# Mutating a minibinder against a RimJ/RimL acetyltransferase

The target is a RimJ/RimL family protein N-acetyltransferase from Paenibacillaceae: MKIEIKLITPDEVEAYWQLRLLALQDSPEAFGATYEDSVGTPLDTVRGRIQLQADNFILGAYTEEGELVGMVGFRRYDGTKVQHKGFVWGMFVSPKARQQSVGRKLLQHLLERVERVEDLDQVTLMVVTSNEQARKLYLSLGFEVYGLERCALKYRGVYYDEELMVYRLNRS

The starting design is a 66-residue minibinder: MTQAERNEALLRRLERMRAQVQEMQRRLYQYAADNGGASSAFTYLMERLWDAEGAVNVRIERVRSQ

Predicted complex (target, then binder):
Amino acid sequence: MKIEIKLITPDEVEAYWQLRLLALQDSPEAFGATYEDSVGTPLDTVRGRIQLQADNFILGAYTEEGELVGMVGFRRYDGTKVQHKGFVWGMFVSPKARQQSVGRKLLQHLLERVERVEDLDQVTLMVVTSNEQARKLYLSLGFEVYGLERCALKYRGVYYDEELMVYRLNRS
Amino acid sequence: MTQAERNEALLRRLERMRAQVQEMQRRLYQYAADNGGASSAFTYLMERLWDAEGAVNVRIERVRSQ
């Protein structure tokens, strides 16, 4: 499967939201949000999530046919003392596109983009500890574990631990 | 008061509300930085604030198109 990585634009909000809602149903333990709390959000409100800034964006993975099958978001922290940080959020690859390195491609493009953001020093993310495949991917890209939050999520009676990971950008 | 004057007053109120939501986001980013990063619990709350801002922006656009 050939995959193109590019910015998701606000005009693509319907495809974005369908993939996001699929993510919340398929992997509810990977996200703080739930399908139940999200499904009723008006698309015009959702459109505001899709920014086209160097330090605030969402990347999509598209098939040759133009289907959105993966996504990952980046946001810089807002605040004088914390704007040297940013975080990865909303990482998801559709089941039909798994085991084709789509997640790796998404993150590689994200890291290449944020390397060009001035005064950004570190990129953080979290991963539930039971997701060993994602954890191994993040480690292989240069993320390091810096924290563990035990019982970070509870969903339908099940607790999930989360590791916090950081990628330090090559700057002085 | 004319319609243009009413629209301008509404825009000012909506813009103040947006600024307040943005300030809440900044404070939440500060808490995340102080407490180990943007965990899922903090990301959940951030998403709610992002959607609140989105809803205010929709209203602003509607008033501006009048």

The target site combines a hydrophobic patch on strands (F87, W89, M126), a polar helical edge (R20, D44, T45, R49) and a loop carrying Y77 and D78. The binder meets it with two helices and their connecting loop.

Every structure and binding effect here is computed, not measured. Each trial mutates the running best, and its mutations carry forward only if predicted binding improves. Residues belong to the binder unless marked as the target's.

## Trial 1: G54→S

G54, in the second helix, only grazes target T45. The G54→S variant is predicted to bind more strongly, and it becomes the running best. Serine rests against target T45 and hydrogen-bonds to its backbone, while R48 gains a bond to the backbone of target D37. A small hydroxyl group seems to suit this polar edge, and replacing glycine may also steady the helix.

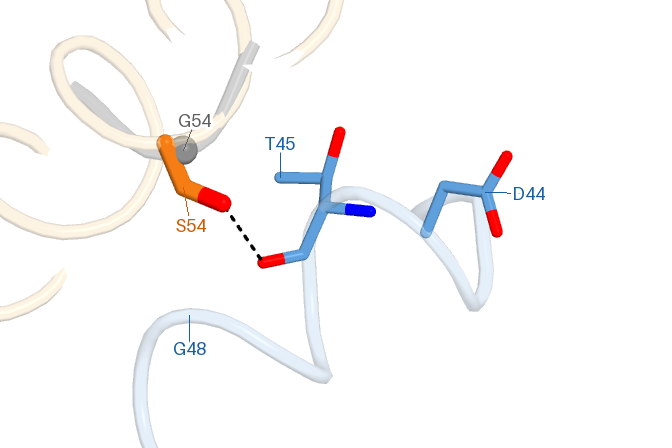
G54→S near target D44, T45 and G48, with the old side chain gray, the new one orange and target residues blue. In every panel, a dashed line is a polar contact in that particular model; the text goes by what most predictions agree on, which may be fewer bonds.

## Trial 2: G37→V and R48→H

Loop residue G37 brushes target Y77 and Y146, and R48, in the second helix, bonds to the backbone of target D37. In silico, these mutations should sharply lower affinity. Neither new residue keeps a steady contact, and G36 loses its backbone bond to target Y146. Valine may distort the turn, and histidine lacks arginine's reach.

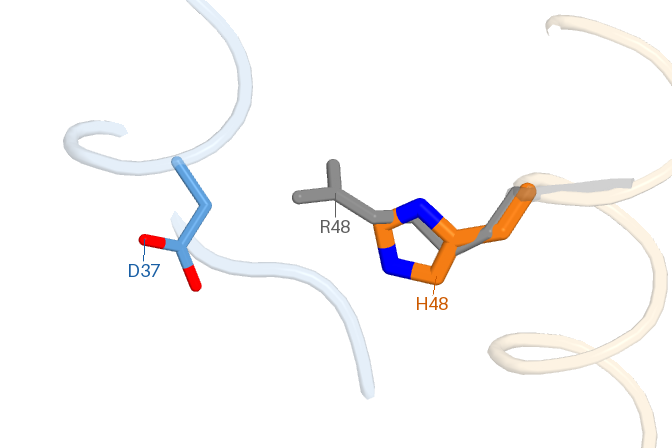
R48→H beside target D37.

## Trial 3: D51→V

D51, midway along the second helix, lies against target T45 and forms a salt bridge with target R49. The predicted effect of D51→V is that binding gets much weaker. The variant cannot be placed reliably on the target. Valine plausibly leaves the arginine without a polar partner here, and it is also a poor helix former.

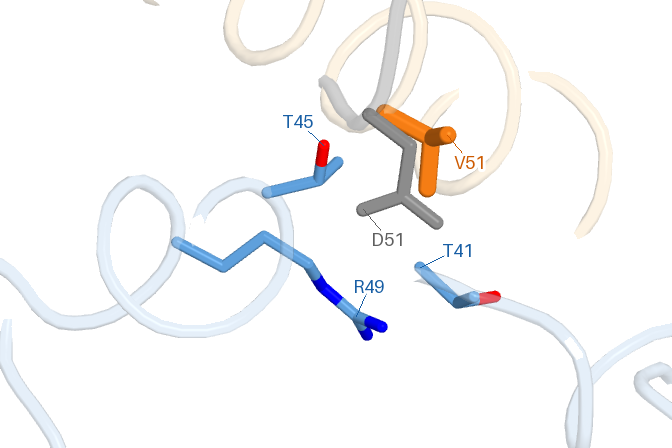
D51→V with target T41, T45 and R49.

## Trial 4: E47→Q and V58→P

In the second helix, E47 pairs with target R20 and R49 and leans on target W89, while V58 touches target D44. With these mutations, predicted affinity falls steeply. No dependable binding arrangement emerges. Glutamine removes a charge and proline tends to break helices, but their effects cannot be separated here.

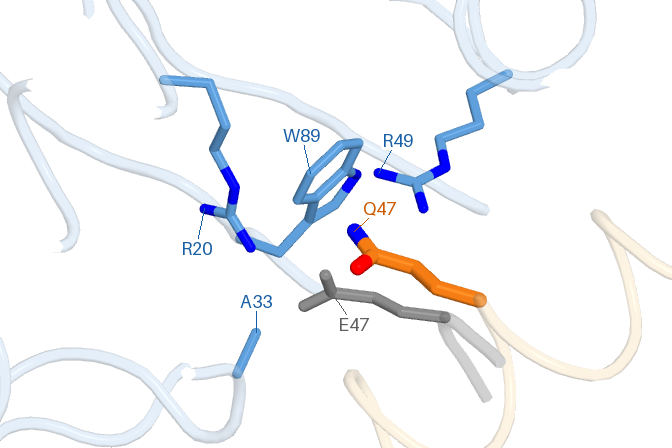
E47→Q among target R20, A33, R49 and W89.

## Trial 5: E47→M, A55→N and V58→S

E47 bridges the two target arginines, A55 skims target T45, and V58 meets target D44. This variant is predicted to bind less strongly. M47 lies against target R49 and W89, and N55 bonds to target T45, but S58 has no steady partner. Y44, R48 and S54 all lose hydrogen bonds to the target, suggesting that the helix sits less well.

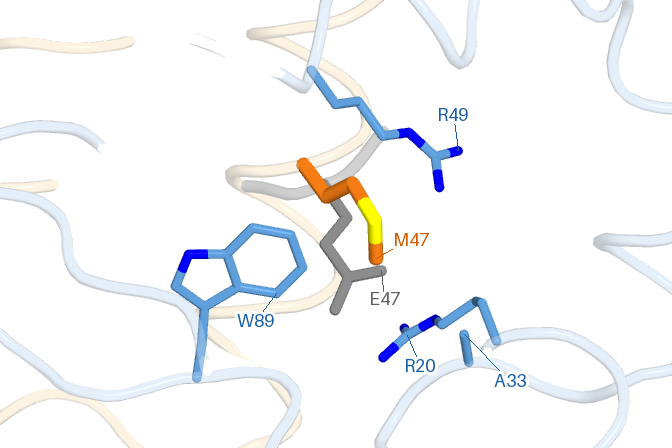
E47→M with target R20, A33, R49 and W89.

## Trial 6: S39→T and T43→V

Loop residue S39 hydrogen-bonds to target E149, and T43, in the second helix, hardly reaches the hydrophobic patch. In silico, the pair should raise affinity, so both join the running best. T39 settles against target L164, and V43 against target F87 and M126. Better nonpolar packing apparently outweighs hydrogen bonds lost at positions 39, 40, 44 and 48, though neither mutation can take sole credit.

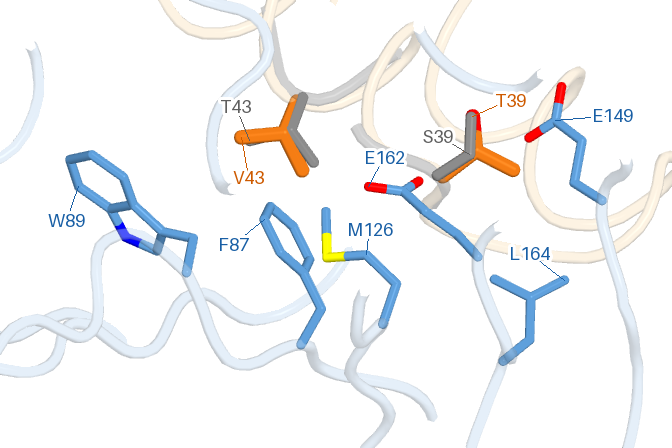
S39→T and T43→V near target F87, M126, E149 and L164.

## Trial 7: G37→I and W50→I

G37 lightly contacts target Y77 and Y146, while W50, in the second helix, covers target R75, F87 and W89. The predicted effect is much weaker binding. I50 reaches target R49 and R75 but neither aromatic ring, I37 finds no steady partner, and A38 loses its hold on target Y77 and F87. Both a smaller hydrophobic cover and a strained loop could contribute.

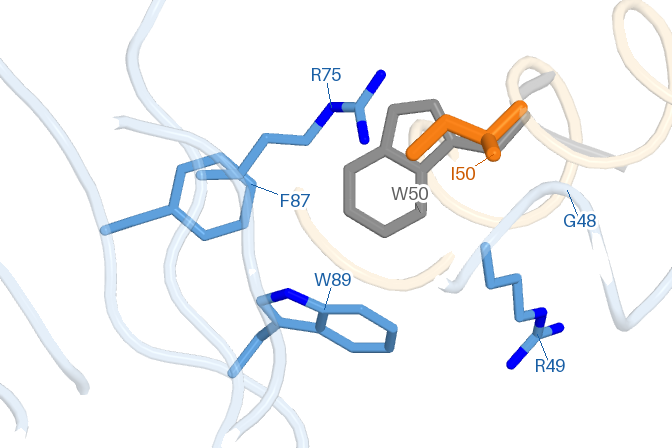
W50→I with target R49, R75, F87 and W89.

## Trial 8: R26→L, D51→N and A55→Y

R26, in the first helix, forms a salt bridge with target D78, D51 forms one with target R49, and A55 skims target T45. With these mutations, computed affinity falls. L26 still touches target D78 and N51 hydrogen-bonds to target R49, but both charge pairs are gone, which may explain the decline. Y55 adds bulk with hardly any contact.

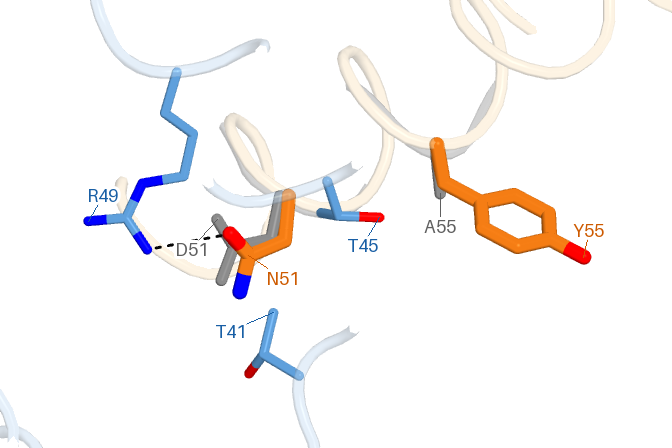
D51→N and A55→Y near target T41, T45 and R49.

## Trial 9: W50→I and D51→A

W50 covers the target's aromatic rings, and D51 pairs with target R49. This variant is expected to bind far less strongly. I50 again misses the rings, A51 scarcely reaches the target, and E47 also loses its bridge to target R49. Stripping hydrophobic and charged contacts from the same helical turn likely loosens this whole stretch.

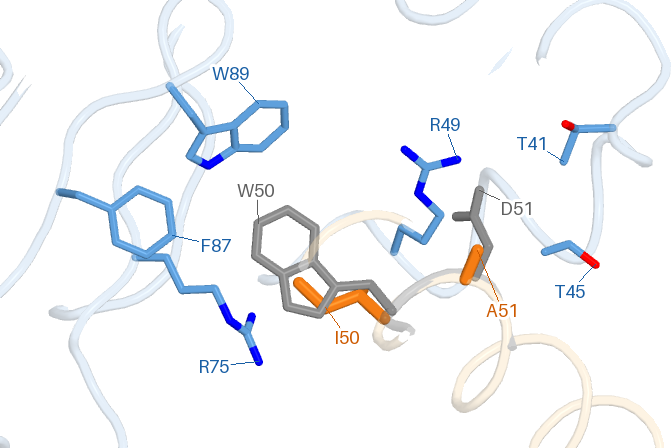
W50→I and D51→A with target T45, R49, F87 and W89.

## Trial 10: R26→D, S54→R and V58→I

R26 pairs with target D78, S54 bonds to the backbone of target T45, and V58 touches target D44. In silico, these mutations should greatly lower affinity. The model finds no convincing placement, so contacts offer no explanation. D26 could repel target D78, and arginine may be too large for position 54.

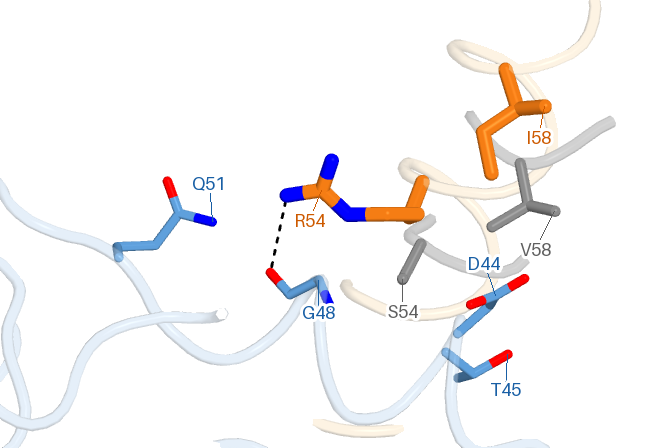
S54→R and V58→I near target D44, T45, G48 and Q51.

## Trial 11: M17→R, Q22→R and I60→M

M17 and Q22 sit in the first helix and I60 in the second, none in steady contact with the target. The computed effect is that binding gets stronger, and all three mutations enter the running best. The new residues also stay off the target, although V43 now reaches target W89. The contacts do not clearly explain the gain, which may come from a subtle shift in the binder's fold.

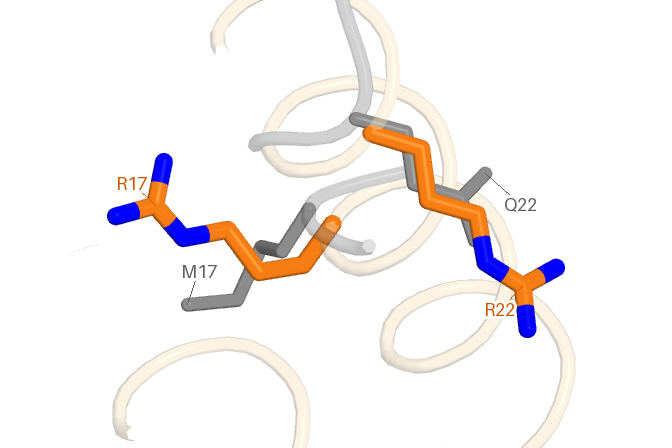
M17→R and Q22→R, with no target residue close enough to draw.

## Trial 12: Y29→L, G36→M and F42→E

Y29, in the first helix, nestles against target Y77, D78 and F87. The G36 backbone bonds to target Y146, and F42, in the second helix, touches target F87. With these mutations, predicted affinity drops sharply. L29 keeps the same partners and M36 adds target G147 and L164, but E42 loses contact, and A32 and T39 slip off the target. A charge beside the hydrophobic patch is one plausible cause.

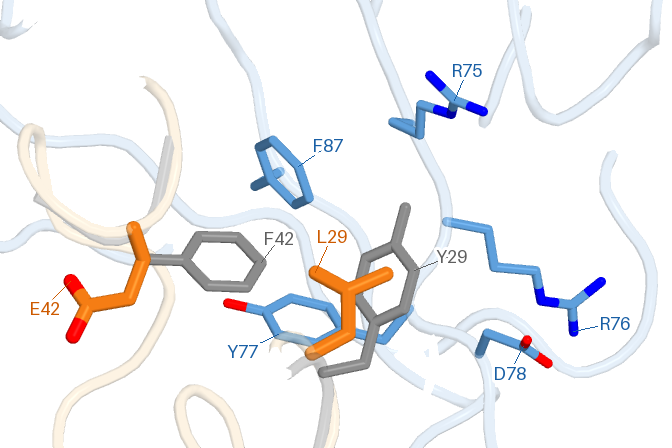
Y29→L and F42→E with target Y77, D78 and F87.

## Trial 13: A38→Y

Loop residue A38 touches target F87 and makes a backbone hydrogen bond to target Y77. The A38→Y variant is predicted to bind less strongly. Tyrosine gains packing and hydrogen bonds around target T124 and M126, but the bond to target Y77 disappears and T39 leaves target L164. The large ring seems to fit only by displacing the loop.

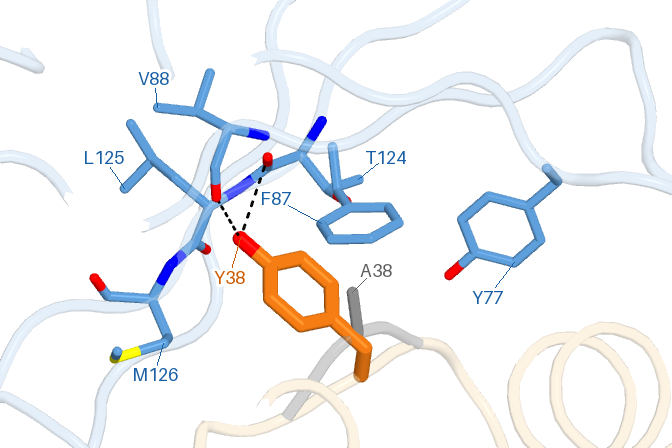
A38→Y among target Y77, F87, V88, T124, L125 and M126.

## Trial 14: Y29→I and G36→V

Y29 spans target Y77, D78 and F87, and G36 ties the loop to target Y146. In silico, the pair should lower affinity substantially. I29 no longer reaches target F87, V36 loses the backbone bond, and R26, A32 and T39 shed contacts. Isoleucine may be too short, and valine too stiff for the turn.

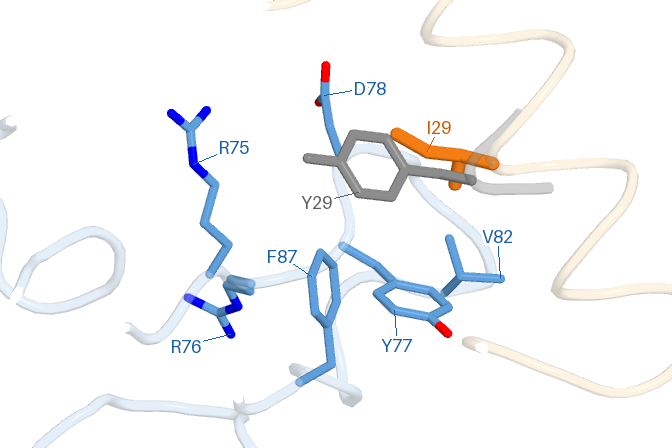
Y29→I near target Y77, D78, V82 and F87.

## Trial 15: A33→G, E47→Q and S54→N

A33, in the first helix, sits against target Y77 and V82, E47 bridges target R20 and R49, and S54 bonds to target T45. The predicted effect is weaker binding. Q47 hydrogen-bonds to target R20 and N54 retains serine's bond, but G33 makes only glancing contact, and R26 and Y29 lose packing. Removing alanine's methyl group may unseat the first helix.

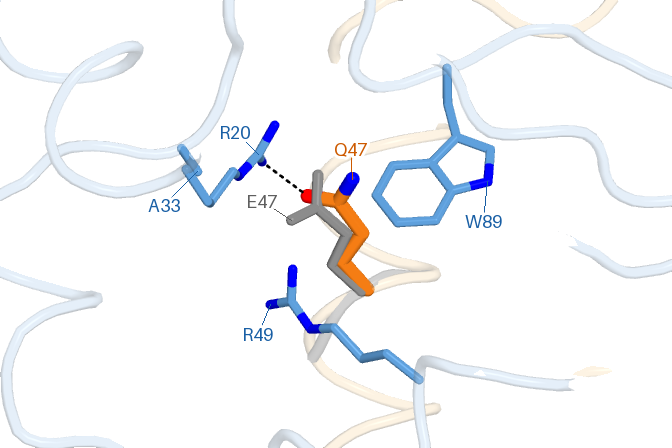
E47→Q beside target R20, A33, R49 and W89.

## Trial 16: A38→D

A38 rests on target F87, with its backbone bonded to target Y77. With A38→D, modelled affinity falls. Aspartate still touches target F87 and bonds to target T124, but the link to target Y77 is lost, as it was with tyrosine. This spot seems to prefer a small, uncharged side chain.

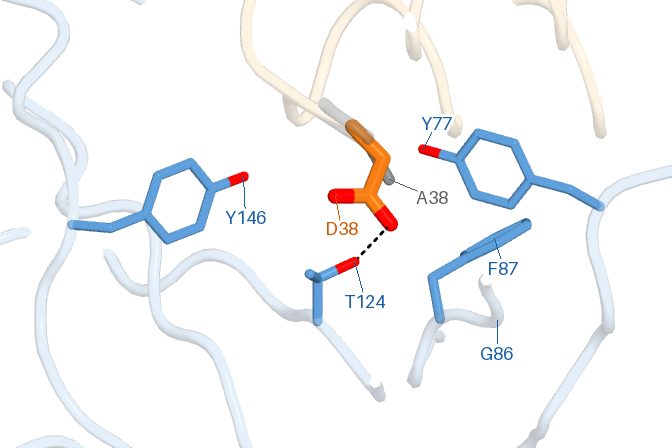
A38→D with target Y77, F87, T124 and Y146.

## Trial 17: F42→L, E47→R and S54→N

F42 touches target F87, E47 lies between target R20 and R49, and S54 bonds to target T45. This variant is expected to bind much less strongly. Its position on the target is too uncertain to assign contacts. Repulsion between R47 and the two target arginines is a reasonable suspect, though the other mutations may contribute.

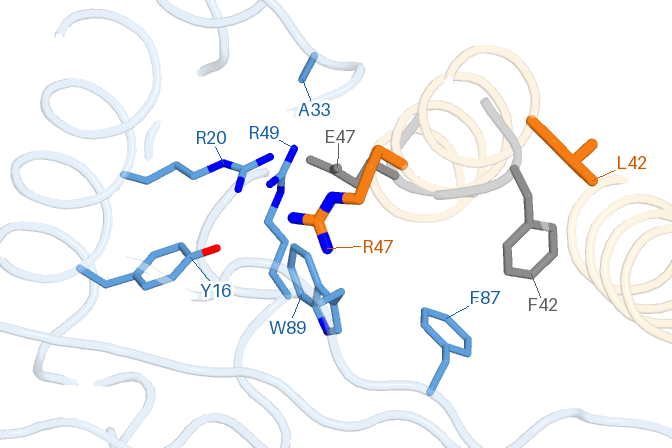
E47→R and F42→L laid onto the earlier design's pose, near target R20, R49, F87 and W89.

## Trial 18: E47→I

E47 combines salt bridges to target R20 and R49 with packing against target W89. In silico, E47→I should leave affinity about the same, so the running best keeps glutamate. Isoleucine retains the contact with target W89, although V43 loses its own. The salt bridges appear replaceable, which suggests that losing this charge does not alone explain trials 4, 5 and 15.

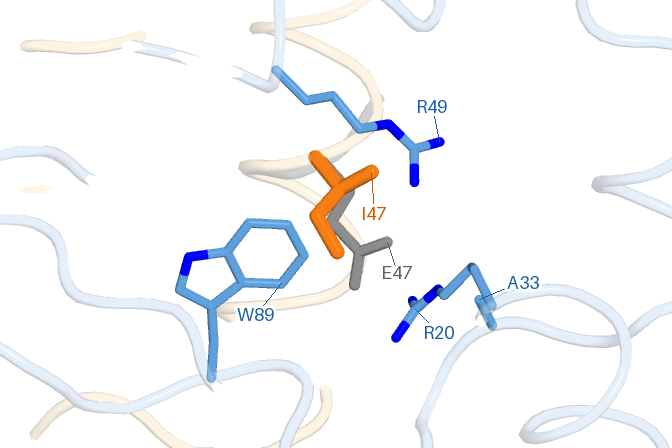
E47→I with target R20, A33, R49 and W89.

## Trial 19: Y29→L and S40→Y

Y29 lies against target Y77, D78 and F87, while S40, at the start of the second helix, touches target L153 and bonds to target E162. The modelled effect is that binding gets far weaker. L29 keeps its partners and Y40 spreads onto target A30, F31, M126 and V127, while A32 leaves target Y77. The contacts explain little, though Y40 may crowd the site and leucine may pack less well than tyrosine.

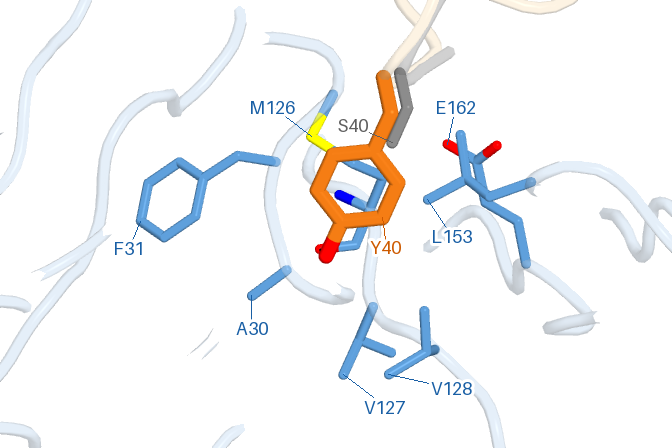
S40→Y among target A30, F31, M126, V127, L153 and E162.

## What this target wants from a binder

The best design comes from trial 11 and is predicted to bind far more strongly than the start, with a confidently modelled interface. It carries M17→R, Q22→R, S39→T, T43→V, G54→S and I60→M: MTQAERNEALLRRLERRRAQVREMQRRLYQYAADNGGATSAFVYLMERLWDAESAVNVRMERVRSQ

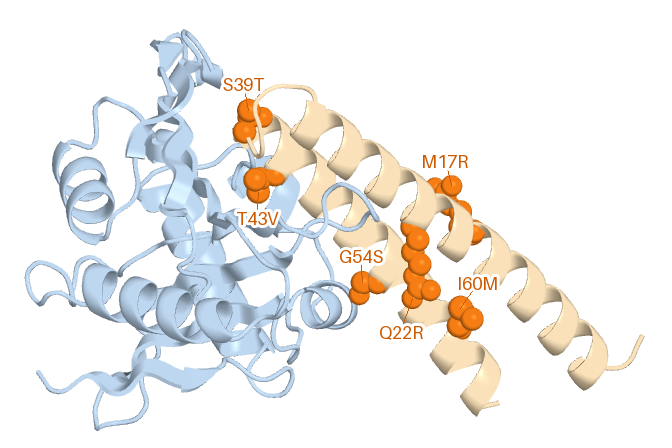
The final complex, with the target pale blue, the binder pale orange and side chains that differ from the start as orange spheres.

The predictions favor hydrophobic cover for target F87, W89 and M126, supplied by aromatic Y29, F42 and W50 and compact V43. Around the loop they favor small residues: A33, G36, G37, A38, T39 and S40. Both single replacements of A38 cost predicted affinity, while the evidence for the other positions here comes from combined mutations.

Along the polar edge, the predictions favor acidic D51 facing target R49 and a small hydrogen-bonding residue, S54, at target T45. Position 47 accepts glutamate or isoleucine against target W89. At the margins, the best design places R26 against target D78, and V58 and R62 against target D44.

The predictions discourage bulky loop residues, valine at 51, and combinations that shrink W50, put proline in the second helix or set like charges face to face. Extra contacts are no guarantee of better predicted binding, especially when they cost the loop its backbone hydrogen bonds.